Designing a minibinder against the UPF0250 protein DKW60_18310

The starting design is a helical minibinder of 94 residues that rests its first two helices against DKW60_18310, a UPF0250 protein from Pseudomonadota. All structures and outcomes described here are computed predictions, not experimental results.

Target sequence, possibly one domain of the protein: MSEEQESLIDFPCDFMIKAMGKTDSDFHQNVVEIGHRHDPKFDVTRIVARESKNGTYTSLSVTVYAESKPHLDKIYQDLFDNEHVLWAL

Starting design: MEKEILKELAEEFKDIIKDFFEEIKSLKKSDYFFIIEKFFQSSEGFKDKVSKKLSEEVLEEAFDLFLDFLSEYLPEYLDYFRQKKEKFVKKYFQ

In silico complex, binder last:
Amino acid sequence: MSEEQESLIDFPCDFMIKAMGKTDSDFHQNVVEIGHRHDPKFDVTRIVARESKNGTYTSLSVTVYAESKPHLDKIYQDLFDNEHVLWAL
Amino acid sequence: MEKEILKELAEEFKDIIKDFFEEIKSLKKSDYFFIIEKFFQSSEGFKDKVSKKLSEEVLEEAFDLFLDFLSEYLPEYLDYFRQKKEKFVKKYFQ
């Protein structure tokens, strides 16, 4: 069996994604909506927020329950497509 | 004022990357291809969401941070990252 298409992440798992956006925006709300859309266990306890030094930016550590690589890829894609999510890793 | 905002954004990127490196140390080596792919996919979106000047300066610092990390801890991924960076810069930086 070829291994080149398989992820080496052990699914299912809790996966933490770091996202960044402007503090004064819908960023936090949009990330909550994305989390809830893809993870029925998602609630406010899965997000830890931190502001940058002067508060201009907020980073969110978002823990999602990822069931598969395609599932995790969809979560990342929704983050990448959101105008208020400046960056996600 | 603009320089301070750029510094603040770059510092936050560094913190995110450092926290992420602590998390991914437990992943198998081939998971770093996934991570690098997400970094560049995210960077494509970032450049469209802030000014061109701001995005280029922040991403250059982020590229350097990644290269420093890979150099020290995961040198086998350096060529892959450089390849992706070269394509990104050619396509999006003028």

The binder's first helix lies across the target's strands. Its L9, F13, I16 and I17 together cover target M20, Y57 and W87, while its E8 hydrogen-bonds to the target loop running from S52 to T56. The second helix meets a helical face of the target, where binder F34 packs against L72 and Y76 and binder K38 forms a salt bridge with D73. Each step mutates the incumbent, the best design so far, and is compared with it. Mutations always refer to the binder.

Our model suggests that the first mutation, E11K, greatly hinders recognition of the target. Binder E11 only grazes target K53, and the lysine finds no stable partner. The pose shifts, and binder E8 loses bonds to the target loop. Placing a positive charge near the target's lysine may be unfavorable, even from the edge of the interface.

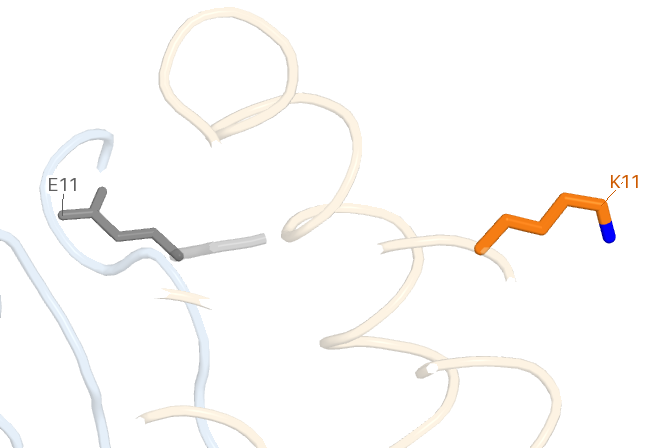
E11K, with the old binder overlaid on the new pose and the old side chain gray, the new orange and target residues blue, though none is near enough to draw. The close-ups each come from a single predicted structure, whose polar contacts are dashed; only those that persist from model to model count as bonds in the text.

Should E8D/E12L be made, recognition is predicted to deteriorate. The binder's glutamates hydrogen-bond to the target loop and to target S59, and E12 also pairs with target R50. Neither replacement keeps a steady contact, and the binder shifts. Aspartate may be too short and leucine's side chain cannot hydrogen-bond, but their effects cannot be separated here.

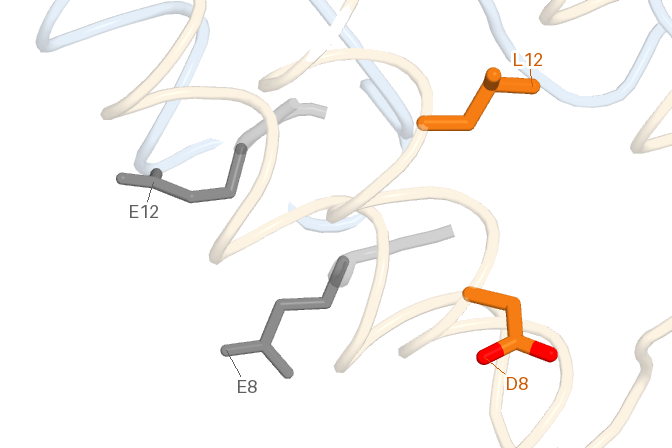
E8D/E12L, with the old binder overlaid on the new pose and no target residue within drawing distance.

Applied to this binder, S30Y/F66A is predicted to be detrimental to binding. In the second helix, tyrosine reaches target F15 where serine only brushed target L8, yet the pose moves and binder E8 loses loop bonds. Position 66 has no steady target contact in either form, so removing its ring might instead weaken the binder's own packing.

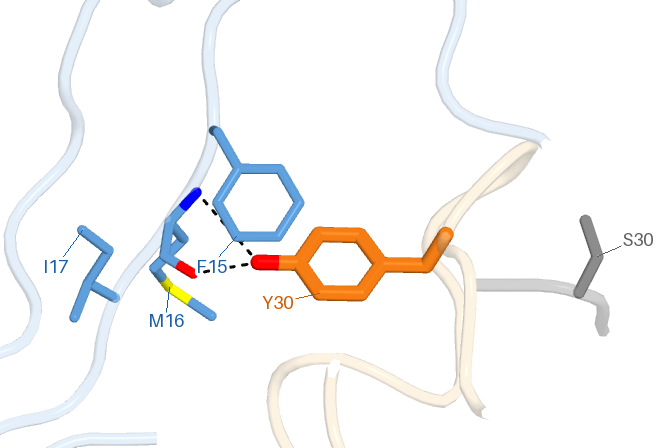
S30Y near target F15, M16 and I17, with the old binder overlaid on the new pose.

With F13I, the binder likely ranks above the incumbent in predicted binding. The phenylalanine in the first helix lay against target M20 and W87, whereas isoleucine meets M20 and Y57. Binder E12 now bonds to target S52 and N54 in place of E8. A smaller, branched hydrophobic side chain may seat the helix better on the strands. F13I is carried forward.

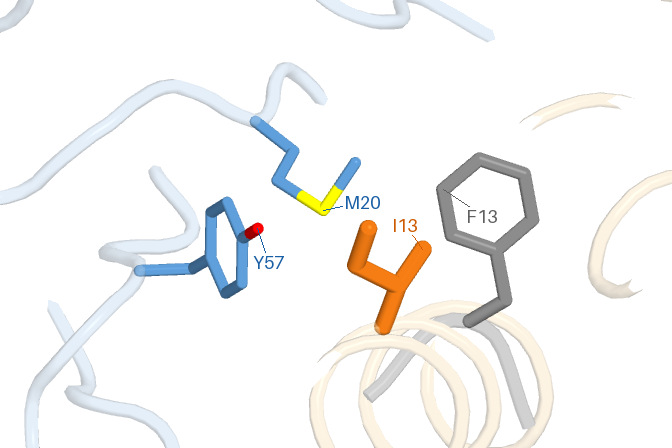
F13I near target M20 and Y57, with the old binder overlaid on the new pose.

The model suggests that E12H/S42Y severely hinders recognition. Histidine keeps none of the glutamate's bonds to the target loop. Binder S42 sat against target F80 and W87 and bonded to the backbone of A88, but tyrosine lies by target L72, D73 and Y76 in a different pose. Either the lost anchor or the added bulk could displace the binder.

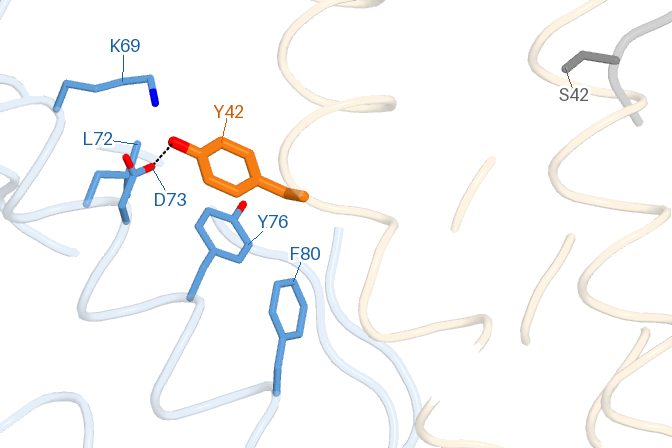
S42Y near target K69, L72, D73, Y76 and F80, with the old binder overlaid on the new pose.

Should Q41R be made, recognition is expected to continue essentially unaltered. Arginine retains the glutamine's packing on target F80 and adds a salt bridge to target D81. An exposed ion pair may barely repay the cost of shedding water, and the incumbent stays.

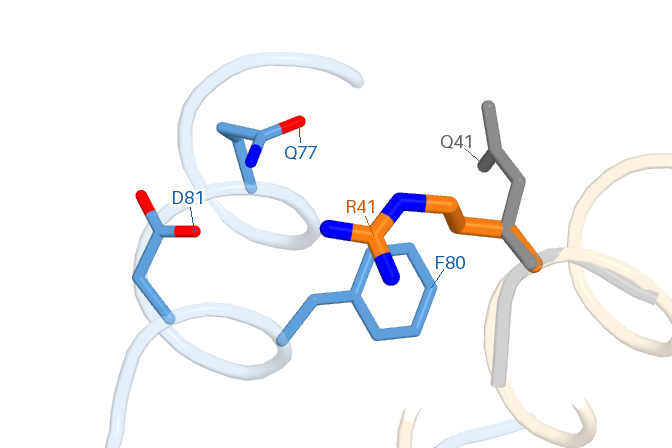
Q41R beside target Q77, F80 and D81.

K38M/Q41I is predicted to be highly detrimental to binding. Methionine still packs on target Y76 and F80, and isoleucine on F80, but the salt bridge to target D73 disappears and the pose shifts. The missing charge is a plausible cause, although the branched isoleucine could contribute.

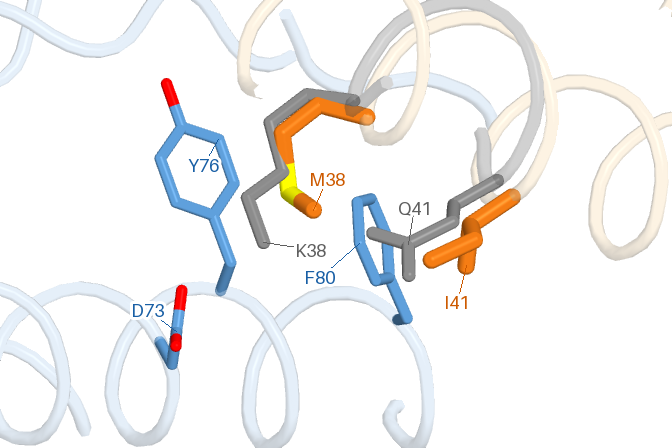
K38M/Q41I beside target D73, Y76 and F80.

With E12W/K38P, the binder likely falls far below the incumbent in predicted binding. No reliable pose emerges, so the new contacts are unknown. The pair removes both a glutamate that holds the target loop and the lysine that meets target D73, and proline would be expected to disrupt the second helix.

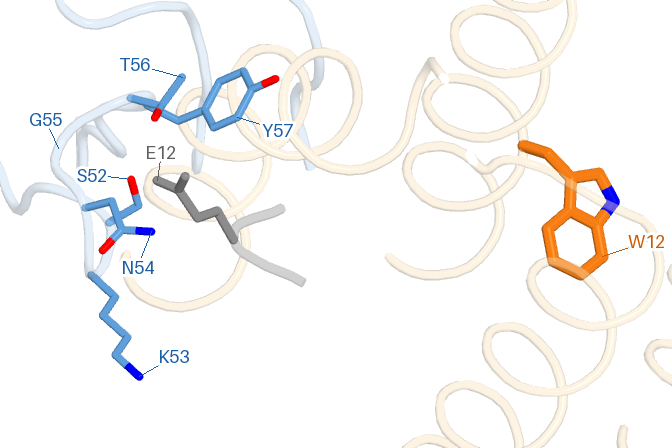
E12W overlaid on the earlier design's pose, beside target S52 through Y57.

Our model suggests that K28A/K38G also strongly hinders recognition, again without a trustworthy pose. Binder K28, in a loop, had paired with target D10, so the binder gives up this salt bridge along with the one to target D73. Glycine also offers no side chain to the target's aromatic rings and tends to loosen helices.

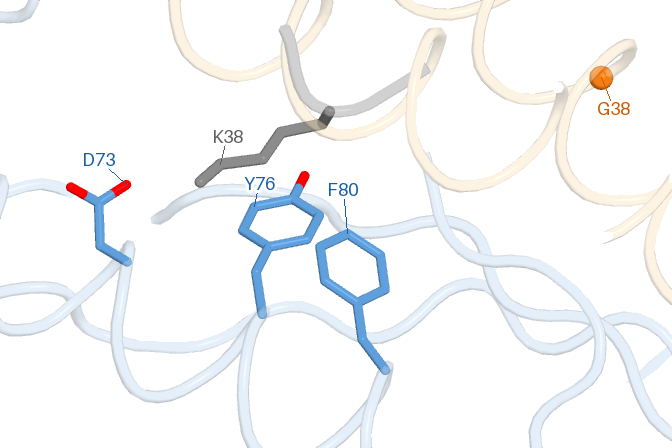
K38G overlaid on the earlier design's pose, beside target D73, Y76 and F80.

Should L54R be made, predicted recognition deteriorates. This leucine in the third helix only skims target Y57, and arginine makes no lasting contact. Binder E12 loses part of its hold on the target loop, which a new salt bridge from binder D19 to target R50 does not offset. The leucine may help position the first helix.

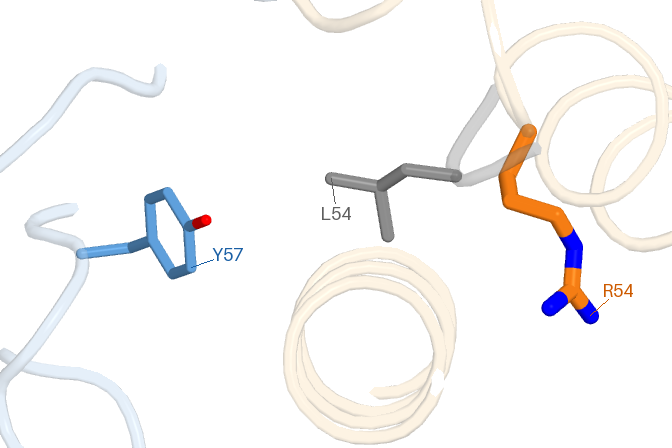
L54R beside target Y57.

Applied to the incumbent, F20Q is predicted to be neutral for binding. The phenylalanine covered target K18, A19, S59 and W87, while glutamine rests on target L89, and binder E8 resumes bonding to the loop in place of E12. An aromatic ring seems dispensable here, but the mutation is not retained.

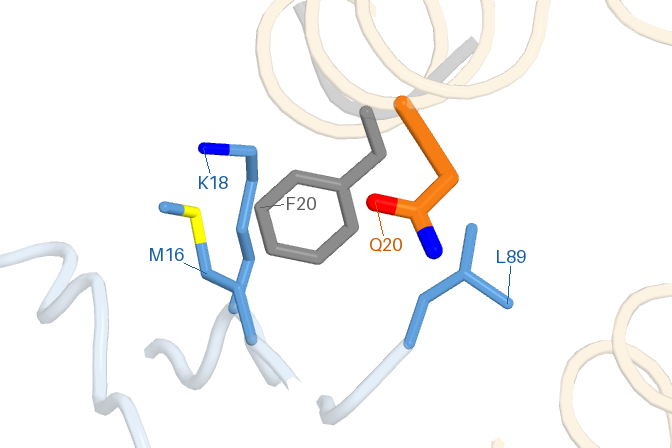
F20Q near target M16, K18 and L89, with the old binder overlaid on the new pose.

With L9M/I24H, the binder likely ranks above the incumbent in predicted binding. Methionine keeps the leucine's contact with target Y57 but leaves T56. In the loop after the first helix, isoleucine touched target L89, whereas histidine packs on target F15 and M16 and hydrogen-bonds to the M16 backbone. The pose shifts, with binder E8 again holding the target loop. The new bond may secure this end of the interface, though neither mutation is tested alone. Both join F13I in the incumbent.

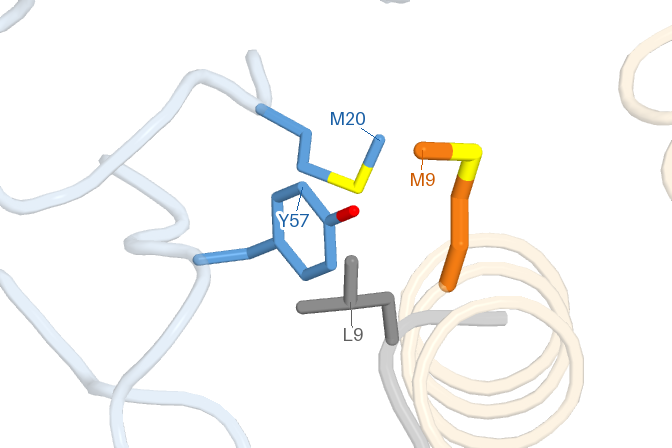
L9M near target M20 and Y57, with the old binder overlaid on the new pose.

The model suggests that S26N/S42A hinders recognition. Asparagine in the binder's loop gains only a glancing contact with target S7 and L8. Alanine preserves the packing on target F80 and W87 but lacks the hydroxyl that bonded to the backbone of target A88, and binder S43 loses its bond to W87. These polar losses are the likelier explanation.

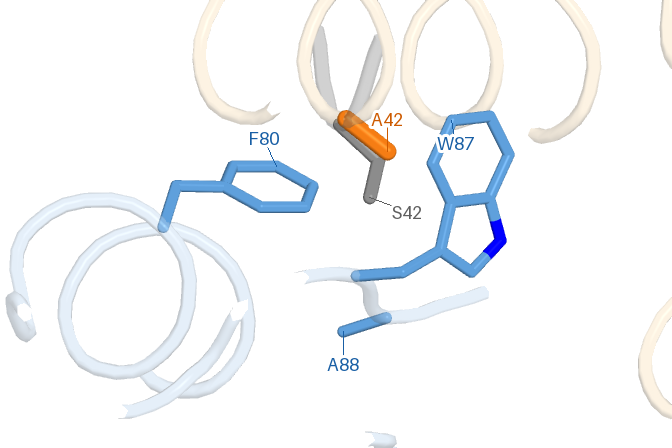
S42A beside target F80, W87 and A88.

Should L59A be made, recognition is predicted to deteriorate sharply. This third-helix leucine scarcely reaches target W87 and alanine has no steady contact, yet the binder adopts a different pose. So small a lost contact hardly explains the result, and the leucine may instead brace the binder's helices.

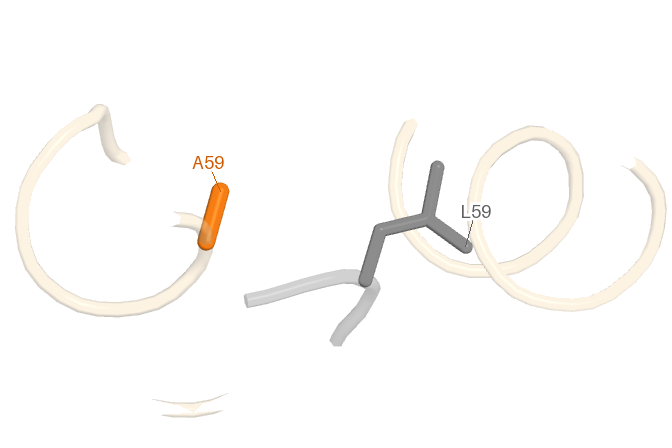
L59A, with the old binder overlaid on the new pose and no target residue near enough to show.

S26N/F34Y is predicted to be neutral for binding and is not kept. Position 26 has no stable target contact before or after. Tyrosine preserves the phenylalanine's packing along the target helix, reaches target I9 and hydrogen-bonds to target D73, while binder S43 loses its bond to W87. Either ring appears acceptable. The tolerance of S26N here also points toward S42A in the earlier pair.

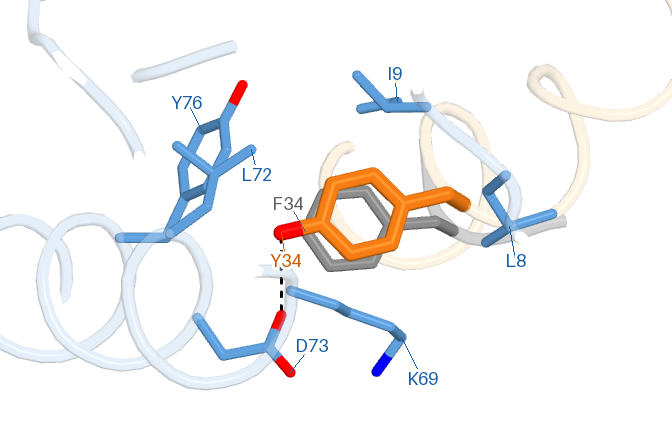
F34Y beside target L8, I9, K69, L72, D73 and Y76.

With Q41E/V89I, the binder likely ranks alongside the incumbent in predicted binding, and the incumbent stays. Glutamate packs on target F80 as glutamine did, and position 89 in the fourth helix remains off the interface. Since position 41 accommodates either charge, its aliphatic stem may matter more than its tip.

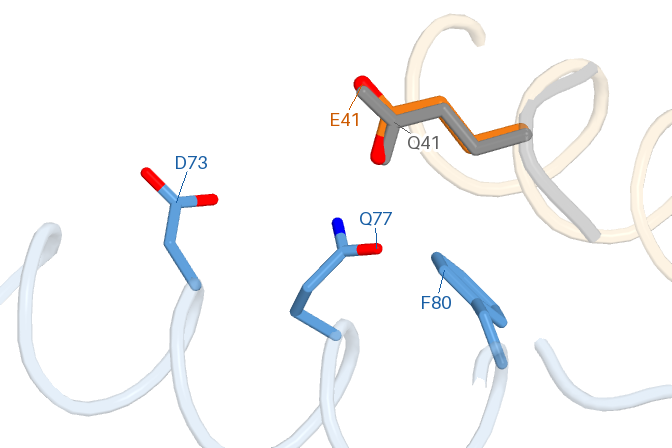
Q41E beside target D73, Q77 and F80.

Our model suggests that M9Y/F46L greatly hinders recognition. Tyrosine extends the methionine's contact with target Y57 to M20 and L86. In the second helix, however, phenylalanine covered target L86 and W87, and leucine just brushes L86. Lost aromatic packing, crowding by the tyrosine, or both could be responsible.

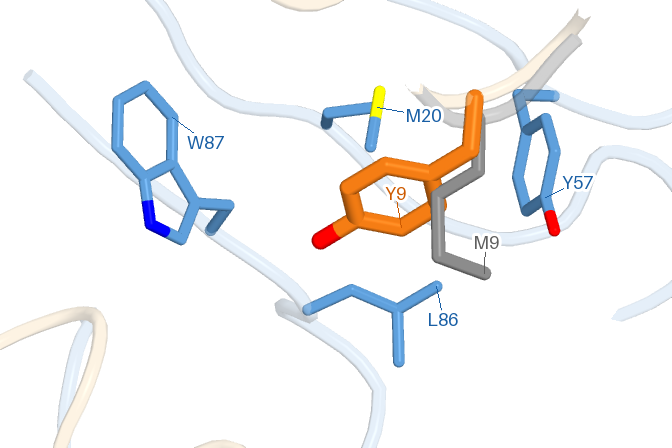
M9Y beside target M20, Y57, L86 and W87.

Should E12Y be made, recognition is expected to deteriorate. Tyrosine spreads over more of the target, including E51, Y57 and T58, and bonds to the R50 backbone. It forfeits the glutamate's bond to target S59, however, and binder E8 loses some contact with the loop. As the other replacements at position 12 also hint, this site seems to prefer a flexible carboxylate to additional surface.

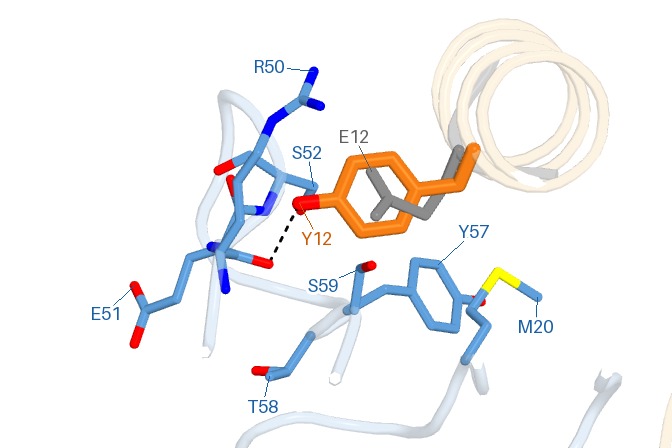
E12Y beside target M20, R50, E51, S52, Y57, T58 and S59.

Applied to this binder, S43D/L74M is predicted to be highly detrimental to binding. Aspartate loses the serine's hydrogen bond to target W87, and binder I16 and I17 also come away from that ring. Position 74, in a loop, has no steady target contact either way. A charge beside this hydrophobic patch may be costly, though an indirect effect of the methionine cannot be excluded.

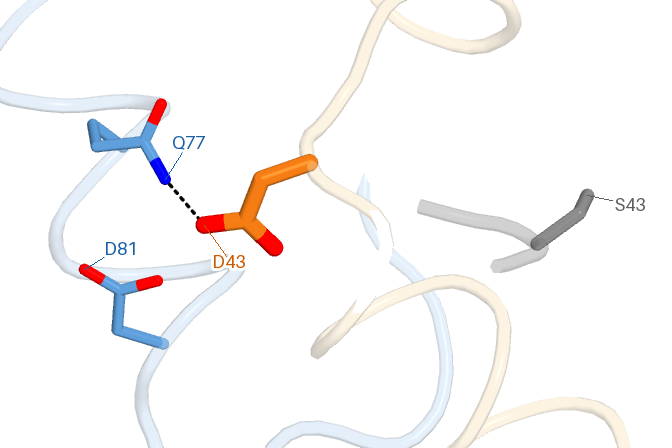
S43D near target Q77 and D81, with the old binder overlaid on the new pose.

The best design overall therefore carries L9M/F13I/I24H. It is predicted to bind better than the starting design, and its interface is modelled with confidence.

Final design: MEKEILKEMAEEIKDIIKDFFEEHKSLKKSDYFFIIEKFFQSSEGFKDKVSKKLSEEVLEEAFDLFLDFLSEYLPEYLDYFRQKKEKFVKKYFQ

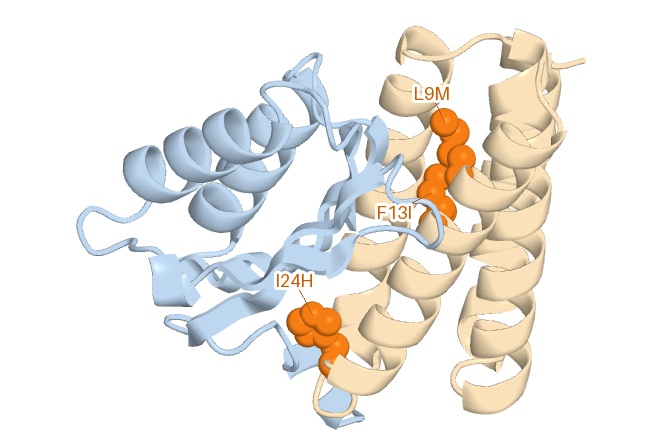
The final complex, with the target pale blue, the binder pale orange and the side chains that differ from the start as orange spheres.

The predictions favor a binder that covers target M20, Y57 and W87 with hydrophobic side chains, using isoleucine at binder positions 13, 16 and 17, methionine at 9 and phenylalanine at 39 and 46. Around this center they favor glutamates at binder positions 8 and 12 for the target loop and S59, histidine at 24 for the M16 backbone, and small serines at 42 and 43 for A88 and W87. The target's helical face appears to suit an aromatic ring at binder position 34 and lysine at 38, which reaches D73 while packing on Y76 and F80. Several of these preferences rest on paired mutations or untested contacts.

Binder positions 20 and 41 tolerate some variation. The predictions argue against lysine at 11, bulky rings in place of E12, helix-breaking residues at 38, and replacing the supporting leucines at 54 and 59 with charged or small residues. Additional contacts seem to be worth little when they displace the polar anchors that hold the helices in place.